# Editing a minibinder against a Rhodobacterales helix-turn-helix transcriptional regulator

Target sequence: MTDMTAHDSATDRLTGVLDLMRQSLKASAAVIYWIDRPLGTPIAHRGFRGDFFPGYDAEHGWEDPIGVDRVVKRGSRIAYLKQTVNHVASRYTRFMEDAGFSDAMTMVLSDADAPMIGIGVMKAHDDPPVDPETTHVADAIQTYLERDLIYNPAIRRRYVDRKLSHRFGLSPREREVVTLIADGAANHDIAVALGIAPATVKTHLMRSFDKLGVGSRSAAMRMLLEPNPDVLRG

Starting binder: MKVNYKALREHFESLLEEALKDLENADDDDQAGIASAYIDVVFEALKDIMGLSDNGLISEKEYKKFNKVLKKYQKKKEKALK

Computed backbone of the complex, before any changes:
Amino acid sequence: MTDMTAHDSATDRLTGVLDLMRQSLKASAAVIYWIDRPLGTPIAHRGFRGDFFPGYDAEHGWEDPIGVDRVVKRGSRIAYLKQTVNHVASRYTRFMEDAGFSDAMTMVLSDADAPMIGIGVMKAHDDPPVDPETTHVADAIQTYLERDLIYNPAIRRRYVDRKLSHRFGLSPREREVVTLIADGAANHDIAVALGIAPATVKTHLMRSFDKLGVGSRSAAMRMLLEPNPDVLRG
Amino acid sequence: MKVNYKALREHFESLLEEALKDLENADDDDQAGIASAYIDVVFEALKDIMGLSDNGLISEKEYKKFNKVLKKYQKKKEKALK
């Protein structure tokens, strides 16, 4: 039986991360996004005016001093705008001030050494400022969220789908079929769920197994359901 | 206060309640193992927050509130595993 709410559950879980971040750190806005996608298409966001992301994408994203690629290149998991620019005014800090933000945080969640998810947290002028209490709690939250992504079934399904699309070259249809295999669906159930002939399911499975480098359904399920970074299991 | 510790505790309690239901309702050892590991992830998060007391960044009062949550759910997990 396919979990018909799997996509909605993953979206709900990731949206809940925004609520956690905003509420626990007393911040006015937050955004969560896949690292390999433009910020103009986030997974979810809260507390931004409608003109923020168009302005970011059009003029300011490339100059973000705490953009995810810069945070990763520095070997960091979290960076804070004020700490990074050392209070020097810039085009970017004016953009943030015009948007009503006095500071920001970029948090990176990685699968082992591979960055996956970025989280932006924005402090408005009236929000409590970032201080050692804030940064130490944010470090603890980052560690927790990184572990949570690996163990959360809905997010694991989204992680598997991202891995399938980027590492193995599966077509969109092949990804749909393989995702249903990971949920335990039989070929007939896959055919019904996708509105295609059983022979077509079989063809997609054979192509998918070839691309995955596995010889059987059980080998495919083992690869898909086991998290690849054993470091997160300890 | 720069951090809302009540909101943070409530978030963790909600996750623990959900994960305990998953553990209690598990159909096989694999499902039970996943639920148990998830509960342990939340326990480690609680302990990480409590550890801030070593640096004076969290009050003794907040430490005790987080410890109460940890002890409560450790007992519940032990019962669910029986």

Every structure and binding effect here is predicted by computer, not measured.

## 1. p.Glu44Leu/p.Leu52Phe

How does this candidate bind compared with the starting design, the first template?

Prediction: Far more weakly, so the template stays. In the binder's second helix, Leu44 only grazes target Arg147, as glutamate did, and Phe52 keeps leucine's contacts with target His136 and Val137. Binder His11 loses its hydrogen bond to target Tyr144, but these contacts hardly explain so large a drop.

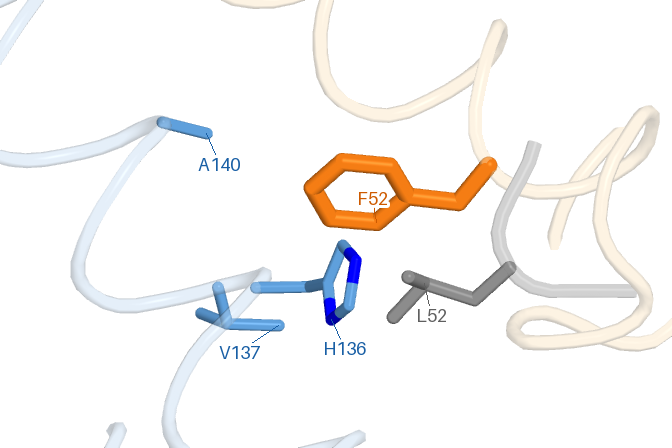
The p.Leu52Phe edit beside target His136, Val137 and Ala140, with the old side chain gray, the new one orange and target residues blue. These views use one predicted model apiece and draw its polar contacts as dashes; only those that persist from model to model count as bonds in the text.

## 2. p.Val3Thr/p.Leu57Ile

Does binding go down after these edits?

Prediction: Yes, it falls, and neither is kept. In the binder's opening loop, the more polar Thr3 still touches target Val137 but leaves Glu133. In a later loop, Ile57 keeps target His136 and trades Pro132 for Glu133. Either poorer nonpolar packing or the altered branching could be responsible.

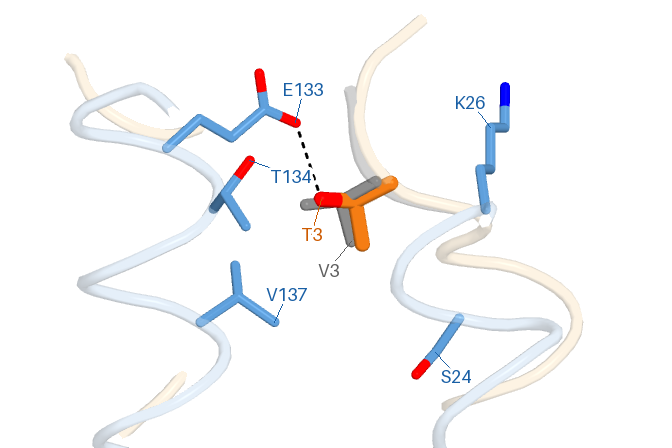
The p.Val3Thr edit with target Glu133, Thr134 and Val137.

## 3. p.Tyr5Ile/p.Val41Thr

Could this pair boost affinity for the target?

Prediction: No, it likely reduces it sharply, and the template stands. In the binder's first helix, Tyr5 hydrogen-bonds to target Glu133 and lies against Glu133 and Val137; isoleucine, shorter and without a hydroxyl, just brushes Val137. In the second helix, Thr41 keeps target Arg147 but loses Tyr151. Binder Lys2 also loses its salt bridge to target Asp131, so several losses may add up.

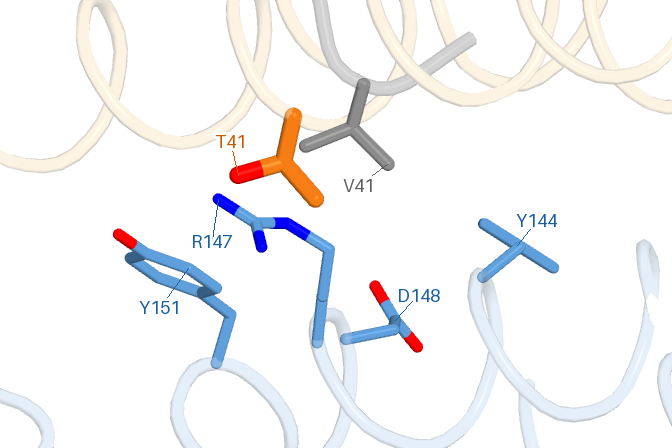
The p.Val41Thr edit with target Arg147, Asp148 and Tyr151.

## 4. p.Phe12Leu/p.Ala37Trp

Should this candidate bind worse than the template?

Prediction: Yes, worse, so it is set aside. Leu12, in the binder's first helix, still meets target Tyr144. In the second, bulky Trp37 replaces alanine's contact with target Tyr151 by reaching Arg147, Ile150 and Pro227. New contacts form elsewhere, but binder Leu8 leaves target Ser24, Leu52 leaves Val137, and Tyr38 stops bonding to Arg13. The gains apparently do not repay the disturbance.

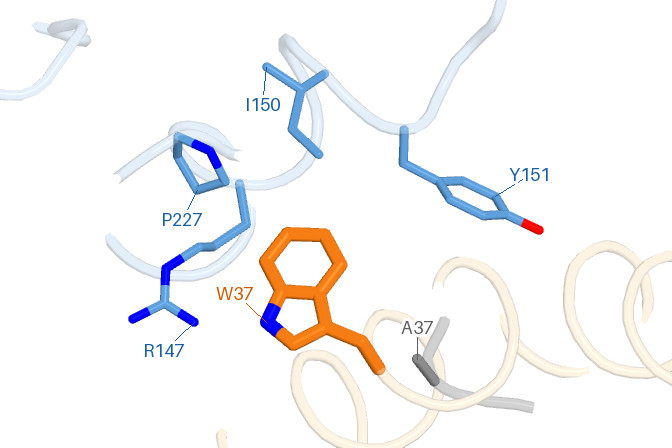
The p.Ala37Trp edit with target Arg147, Ile150, Tyr151 and Pro227.

## 5. p.Leu8Glu

How does this variant compare with the template?

Prediction: It binds far more weakly and is dropped. Leu8, in the binder's first helix, nestles against target Leu20, Ser24 and Ile141. With glutamate, no reliable bound arrangement emerges, probably because this largely greasy patch cannot compensate a charge stripped of water.

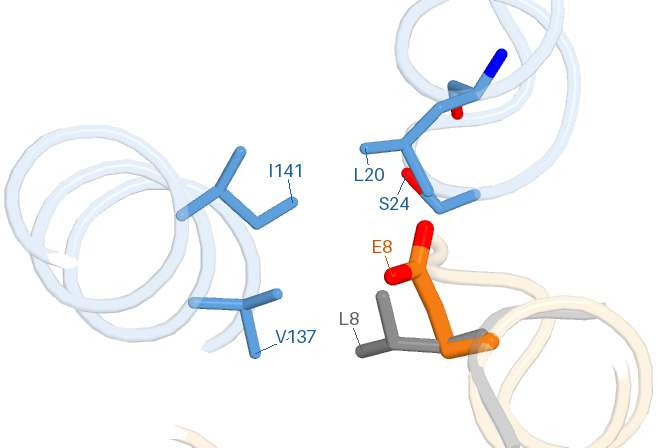
The p.Leu8Glu variant laid onto the earlier pose, with target Leu20, Ser24, Val137 and Ile141.

## 6. p.Tyr38Phe/p.Glu44Arg

Do these edits lower binding?

Prediction: Yes, they lower it, leaving the template in place. Binder Tyr38, in the second helix, hydrogen-bonds to target Arg13 and Asp148 and rests on Asp148 and Tyr151. Phenylalanine lacks the hydroxyl and retains only the packing on Asp148. Meanwhile, binder Arg44 brings positive charge close to target Arg147. Either change could hurt.

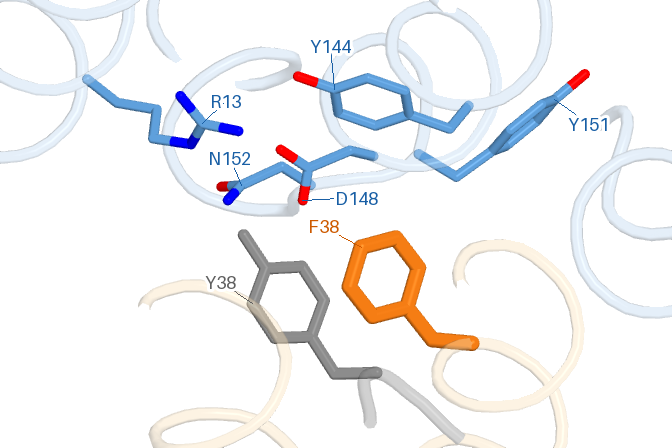
The p.Tyr38Phe edit with target Arg13, Asp148 and Tyr151.

## 7. p.Phe12Tyr/p.Tyr38Asp

Might this combination strengthen binding?

Prediction: No, it likely weakens it greatly and is discarded. The binder cannot be placed with confidence, so its new contacts are unknown. Tyr12 adds a hydroxyl to a ring that lay against target Tyr144, while Asp38 puts a negative charge where tyrosine bonded to target Asp148. Repulsion is plausible, though the edits cannot be separated.

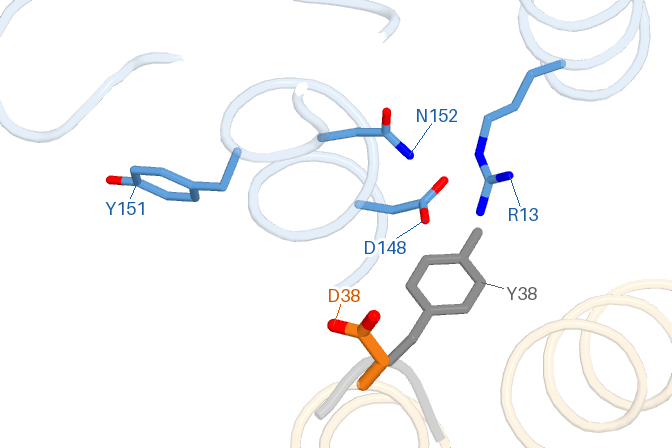
The p.Tyr38Asp edit with target Arg13, Asp148 and Tyr151.

## 8. p.Val3Glu/p.Ala37Ile

Would this candidate bind less well than the template?

Prediction: Yes, much less well, so neither edit carries forward. No dependable pose is found. Binder Val3 sat against target Glu133 and Val137, where glutamate would face a like charge and a nonpolar side chain. Binder Ile37 may also crowd target Tyr151, which alanine touched.

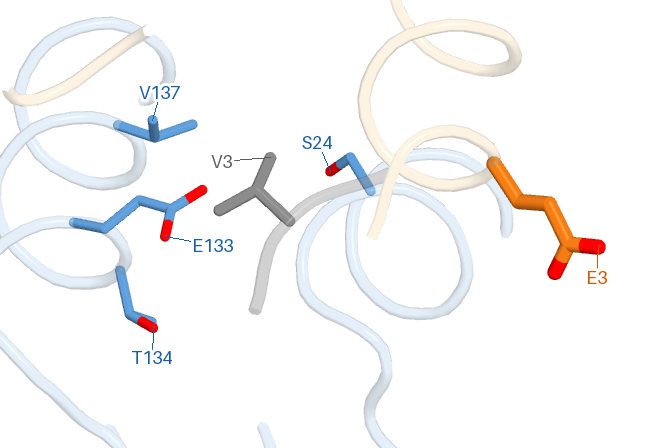
The p.Val3Glu variant laid onto the earlier pose, with target Glu133, Thr134 and Val137.

## 9. p.Val3Ile/p.His11Gln

How does this pair affect binding?

Prediction: It weakens it, and the template remains. Binder Ile3 keeps valine's contacts and adds target Leu25 and Thr134. In the first helix, Gln11 holds target Leu20 but loses histidine's packing and hydrogen bond with Tyr144. Binder Tyr5 also stops packing against target Glu133, and Leu57 leaves Pro132. Losing a ring beside Tyr144 may matter, as may the extra bulk at position 3.

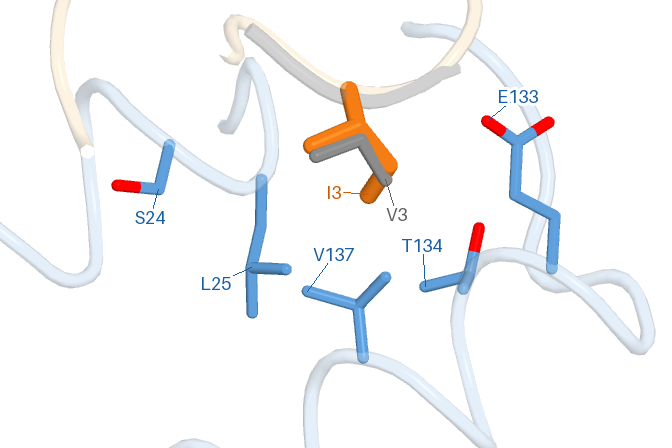
The p.Val3Ile edit with target Leu25, Glu133, Thr134 and Val137.

## 10. p.Asn55Ser

Does binding drop after this edit?

Prediction: No, it stays about level, and the edit is not adopted. Asn55, in the binder's second helix, only skims target His136, and the shorter serine makes no lasting contact. This position seems to contribute little.

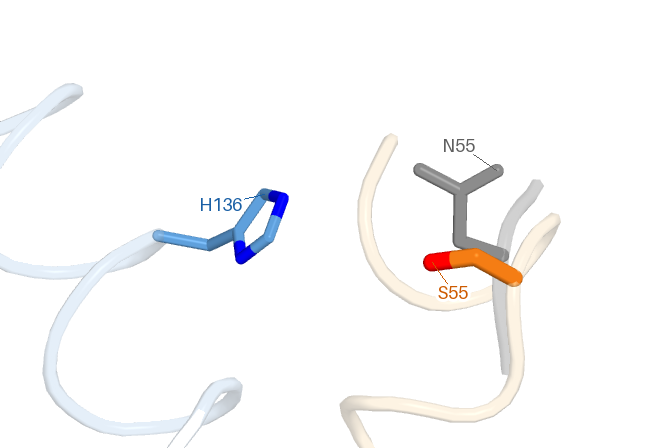
The p.Asn55Ser edit near target His136.

## 11. p.Lys2Ser/p.Leu57Met

Could these edits raise affinity?

Prediction: Yes, they likely raise it, and this candidate becomes the template. Binder Lys2 lay against target Pro129 and Asp131, forming a salt bridge with the latter. Serine instead hydrogen-bonds to Asp131, Glu133 and Thr134, around the start of a target helix. Flexible Met57 preserves leucine's contacts with target Pro132 and His136, while binder Tyr38 loses its bond to target Arg13. The serine network is an appealing explanation, but methionine may contribute.

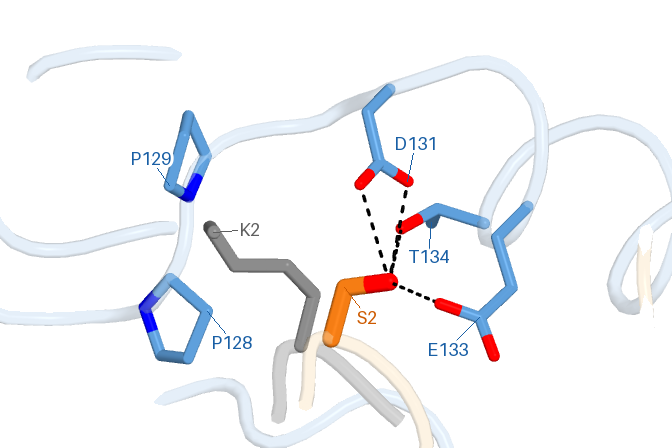
The p.Lys2Ser edit with target Pro129, Asp131, Glu133 and Thr134.

## 12. p.Tyr38His/p.Glu44Arg

Should this candidate bind worse than the new template?

Prediction: No, about the same, so the template is retained. Binder His38 gives up tyrosine's packing on target Asp148 and Tyr151 but preserves the hydrogen bond to Asp148. Arg44 again approaches target Arg147. Since candidate 6 also carried Arg44, its decline may reflect the missing hydrogen bonds at position 38, although the templates differ.

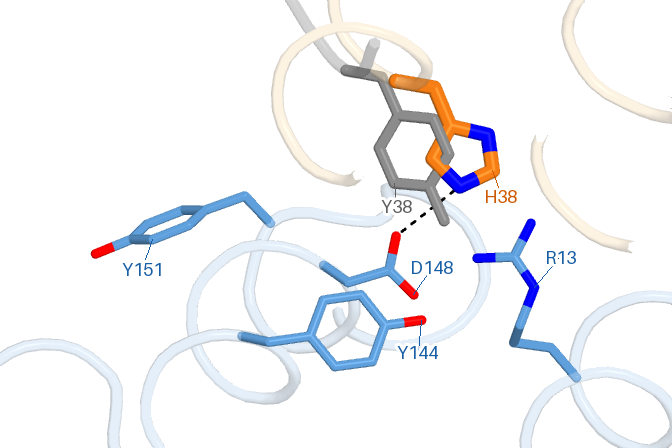
The p.Tyr38His edit with target Arg13, Asp148 and Tyr151.

## 13. p.Met1Gly/p.Leu8Ile

How does this candidate bind relative to the template?

Prediction: More tightly, and both edits carry forward. Binder Gly1 keeps the backbone hydrogen bond to target Lys26, which needs no side chain. Ile8 stays nonpolar and, like leucine, meets target Ser24 and Ile141. Binder Tyr38 regains its bond to target Arg13, while Leu15 and Ile49 loosen from target Tyr144 and Ala140, respectively. The contacts give no clear reason for the gain.

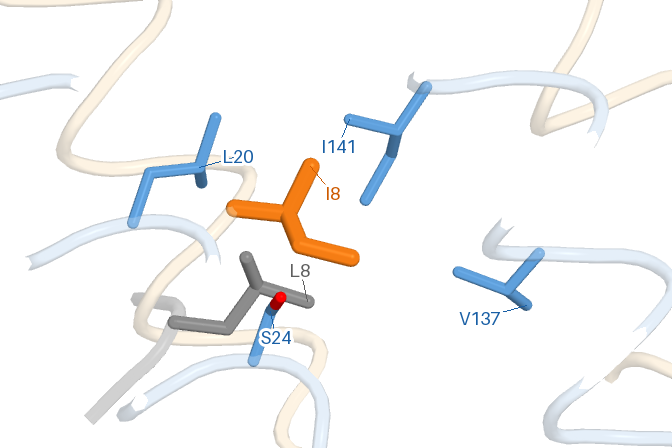
The p.Leu8Ile edit with target Leu20, Ser24 and Ile141.

## 14. p.Phe12Asn/p.Ile49Leu

Does binding decline with this pair?

Prediction: Yes, steeply, and the pair is rejected. Small, polar Asn12 loses phenylalanine's hold on target Tyr144. In the second helix, Leu49 loses isoleucine's faint contact with target Ala140. The binder shifts, and its Tyr38 comes away from target Tyr151. Phe12 may help seat the binder, though Leu49 could also disturb it.

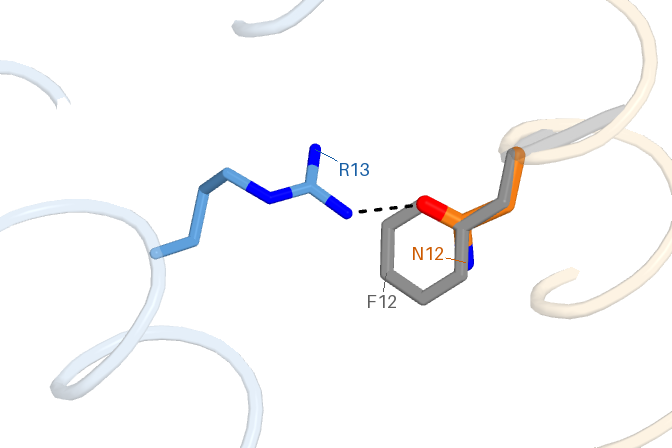
The p.Phe12Asn edit with target Arg13, the old binder laid onto the new pose.

## 15. p.Leu15Gln

Can this edit improve affinity?

Prediction: Yes, it likely does, giving the next template. Leu15, in the binder's first helix, makes only glancing contact with target Arg13 and Tyr144. Glutamine does likewise and also brushes Asp148. An amide may suit this polar rim better than a greasy side chain, although no new hydrogen bond appears.

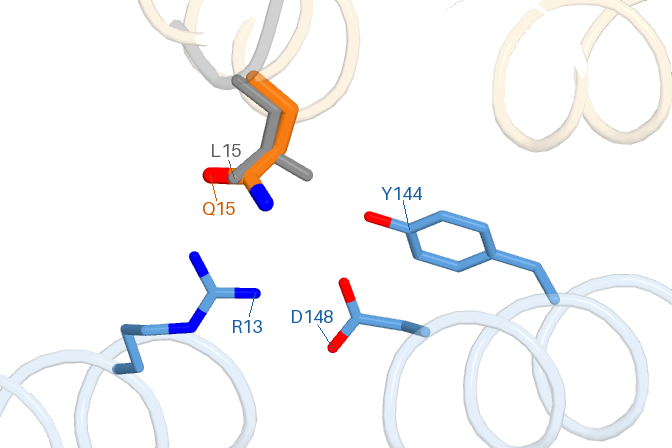
The p.Leu15Gln edit with target Arg13, Tyr144 and Asp148.

## 16. p.Ser2Phe/p.His11Tyr

Would these edits leave binding worse than the template's?

Prediction: No, roughly equal, and they are not taken up. Binder Phe2 exchanges serine's hydrogen bonds for packing on target Pro128, Pro129 and Asp131. Tyr11 loses histidine's bond to target Tyr144 but still rests against it and Leu20. Binder Tyr38 now bonds to Tyr144, and binder Asp48 forms a salt bridge with target Arg147. Gains and losses may cancel.

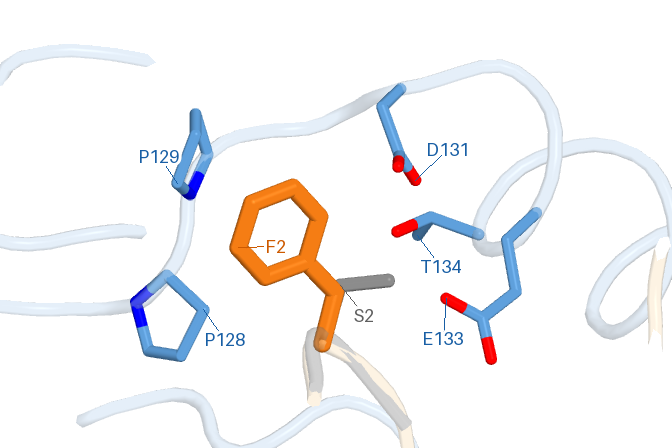
The p.Ser2Phe edit with target Pro128, Pro129 and Asp131, the old binder laid onto the new pose.

## 17. p.Ser2Lys/p.Tyr38Arg

How does this variant fare against the template?

Prediction: It binds about equally, so the template holds. Binder Lys2 trades serine's bonds for packing on target Pro128, Pro129 and Asp131 and a salt bridge to Asp131. Arg38 forms a salt bridge with target Asp148 and touches Tyr151, but also lies against the like-charged Arg13. Binder Asp48 again pairs with target Arg147. Attraction may offset repulsion, and serine appears replaceable in this setting.

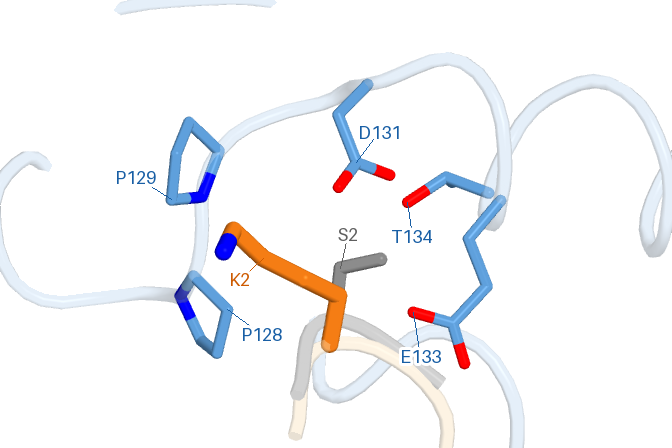
The p.Ser2Lys edit with target Pro128, Pro129, Asp131, Glu133 and Thr134.

## 18. p.Gly1Met/p.Ala37Ser

Does binding fall after these changes?

Prediction: No, it holds roughly steady, and the template is unchanged. Binder Met1 makes the same backbone bond to target Lys26. Ser37 swaps alanine's light touch on target Tyr151 for contact with Leu232, and binder Tyr38 gains a bond to target Tyr144. Tolerance of methionine hints that Ile8 drove candidate 13's gain, though Ser37 clouds the comparison.

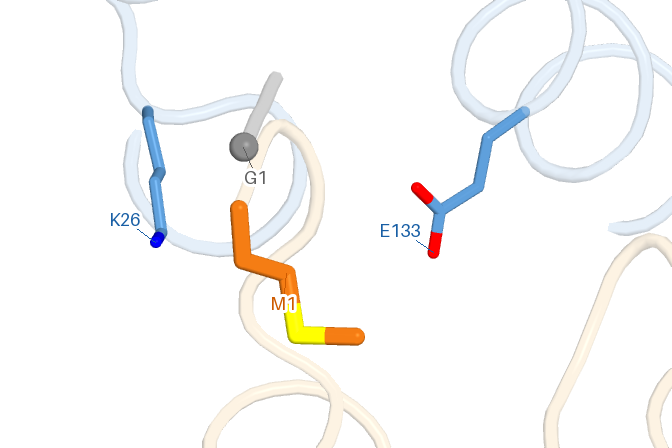
The p.Gly1Met edit with target Lys26 and Glu133.

## Which design comes out best?

Candidate 15, carrying p.Met1Gly/p.Lys2Ser/p.Leu8Ile/p.Leu15Gln/p.Leu57Met, is predicted to bind far better than the starting design, with a confidently modelled interface.

Final binder: GSVNYKAIREHFESQLEEALKDLENADDDDQAGIASAYIDVVFEALKDIMGLSDNGMISEKEYKKFNKVLKKYQKKKEKALK

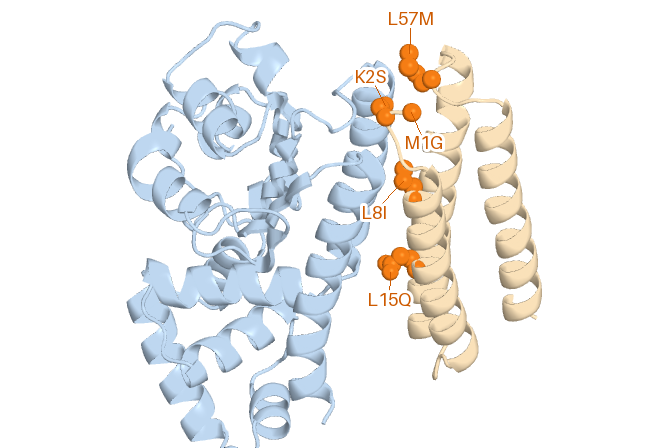
The final complex, with the target pale blue, the binder pale orange and side chains that differ from the start as orange spheres.

## What does this target want from a binder?

The predictions favor a nonpolar center with polar edges, although paired edits leave many individual preferences tentative. In the binder's first helix, they favor a hydrophobic residue at position 8, here isoleucine, against target Ser24 and Ile141. Target Tyr144 is best met by a ring at 11 and phenylalanine at 12, with glutamine at 15 on the rim.

In the second helix, position 38 appears to need a hydrogen-bond donor for target Asp148: tyrosine, histidine or arginine. Position 37 is best kept small. Binder Val41, Ala45, Ile49 and Leu52 provide nonpolar packing along the target helix from His136 to Tyr151, and Met57 covers target Pro132 and His136.

Near the binder's amino terminus, the models favor Val3 and Tyr5 against target Glu133 and Val137, with backbone bonds from positions 1 and 4 to target Lys26 and Ser24. Binder Ser2 bonds around target Asp131, though alternatives seem tolerated.

The clearest thing to avoid is an acidic residue at binder position 8. Acids at 3 or 38, bulk at 37, and replacement of Tyr5 or Phe12 also accompany weaker predicted binding.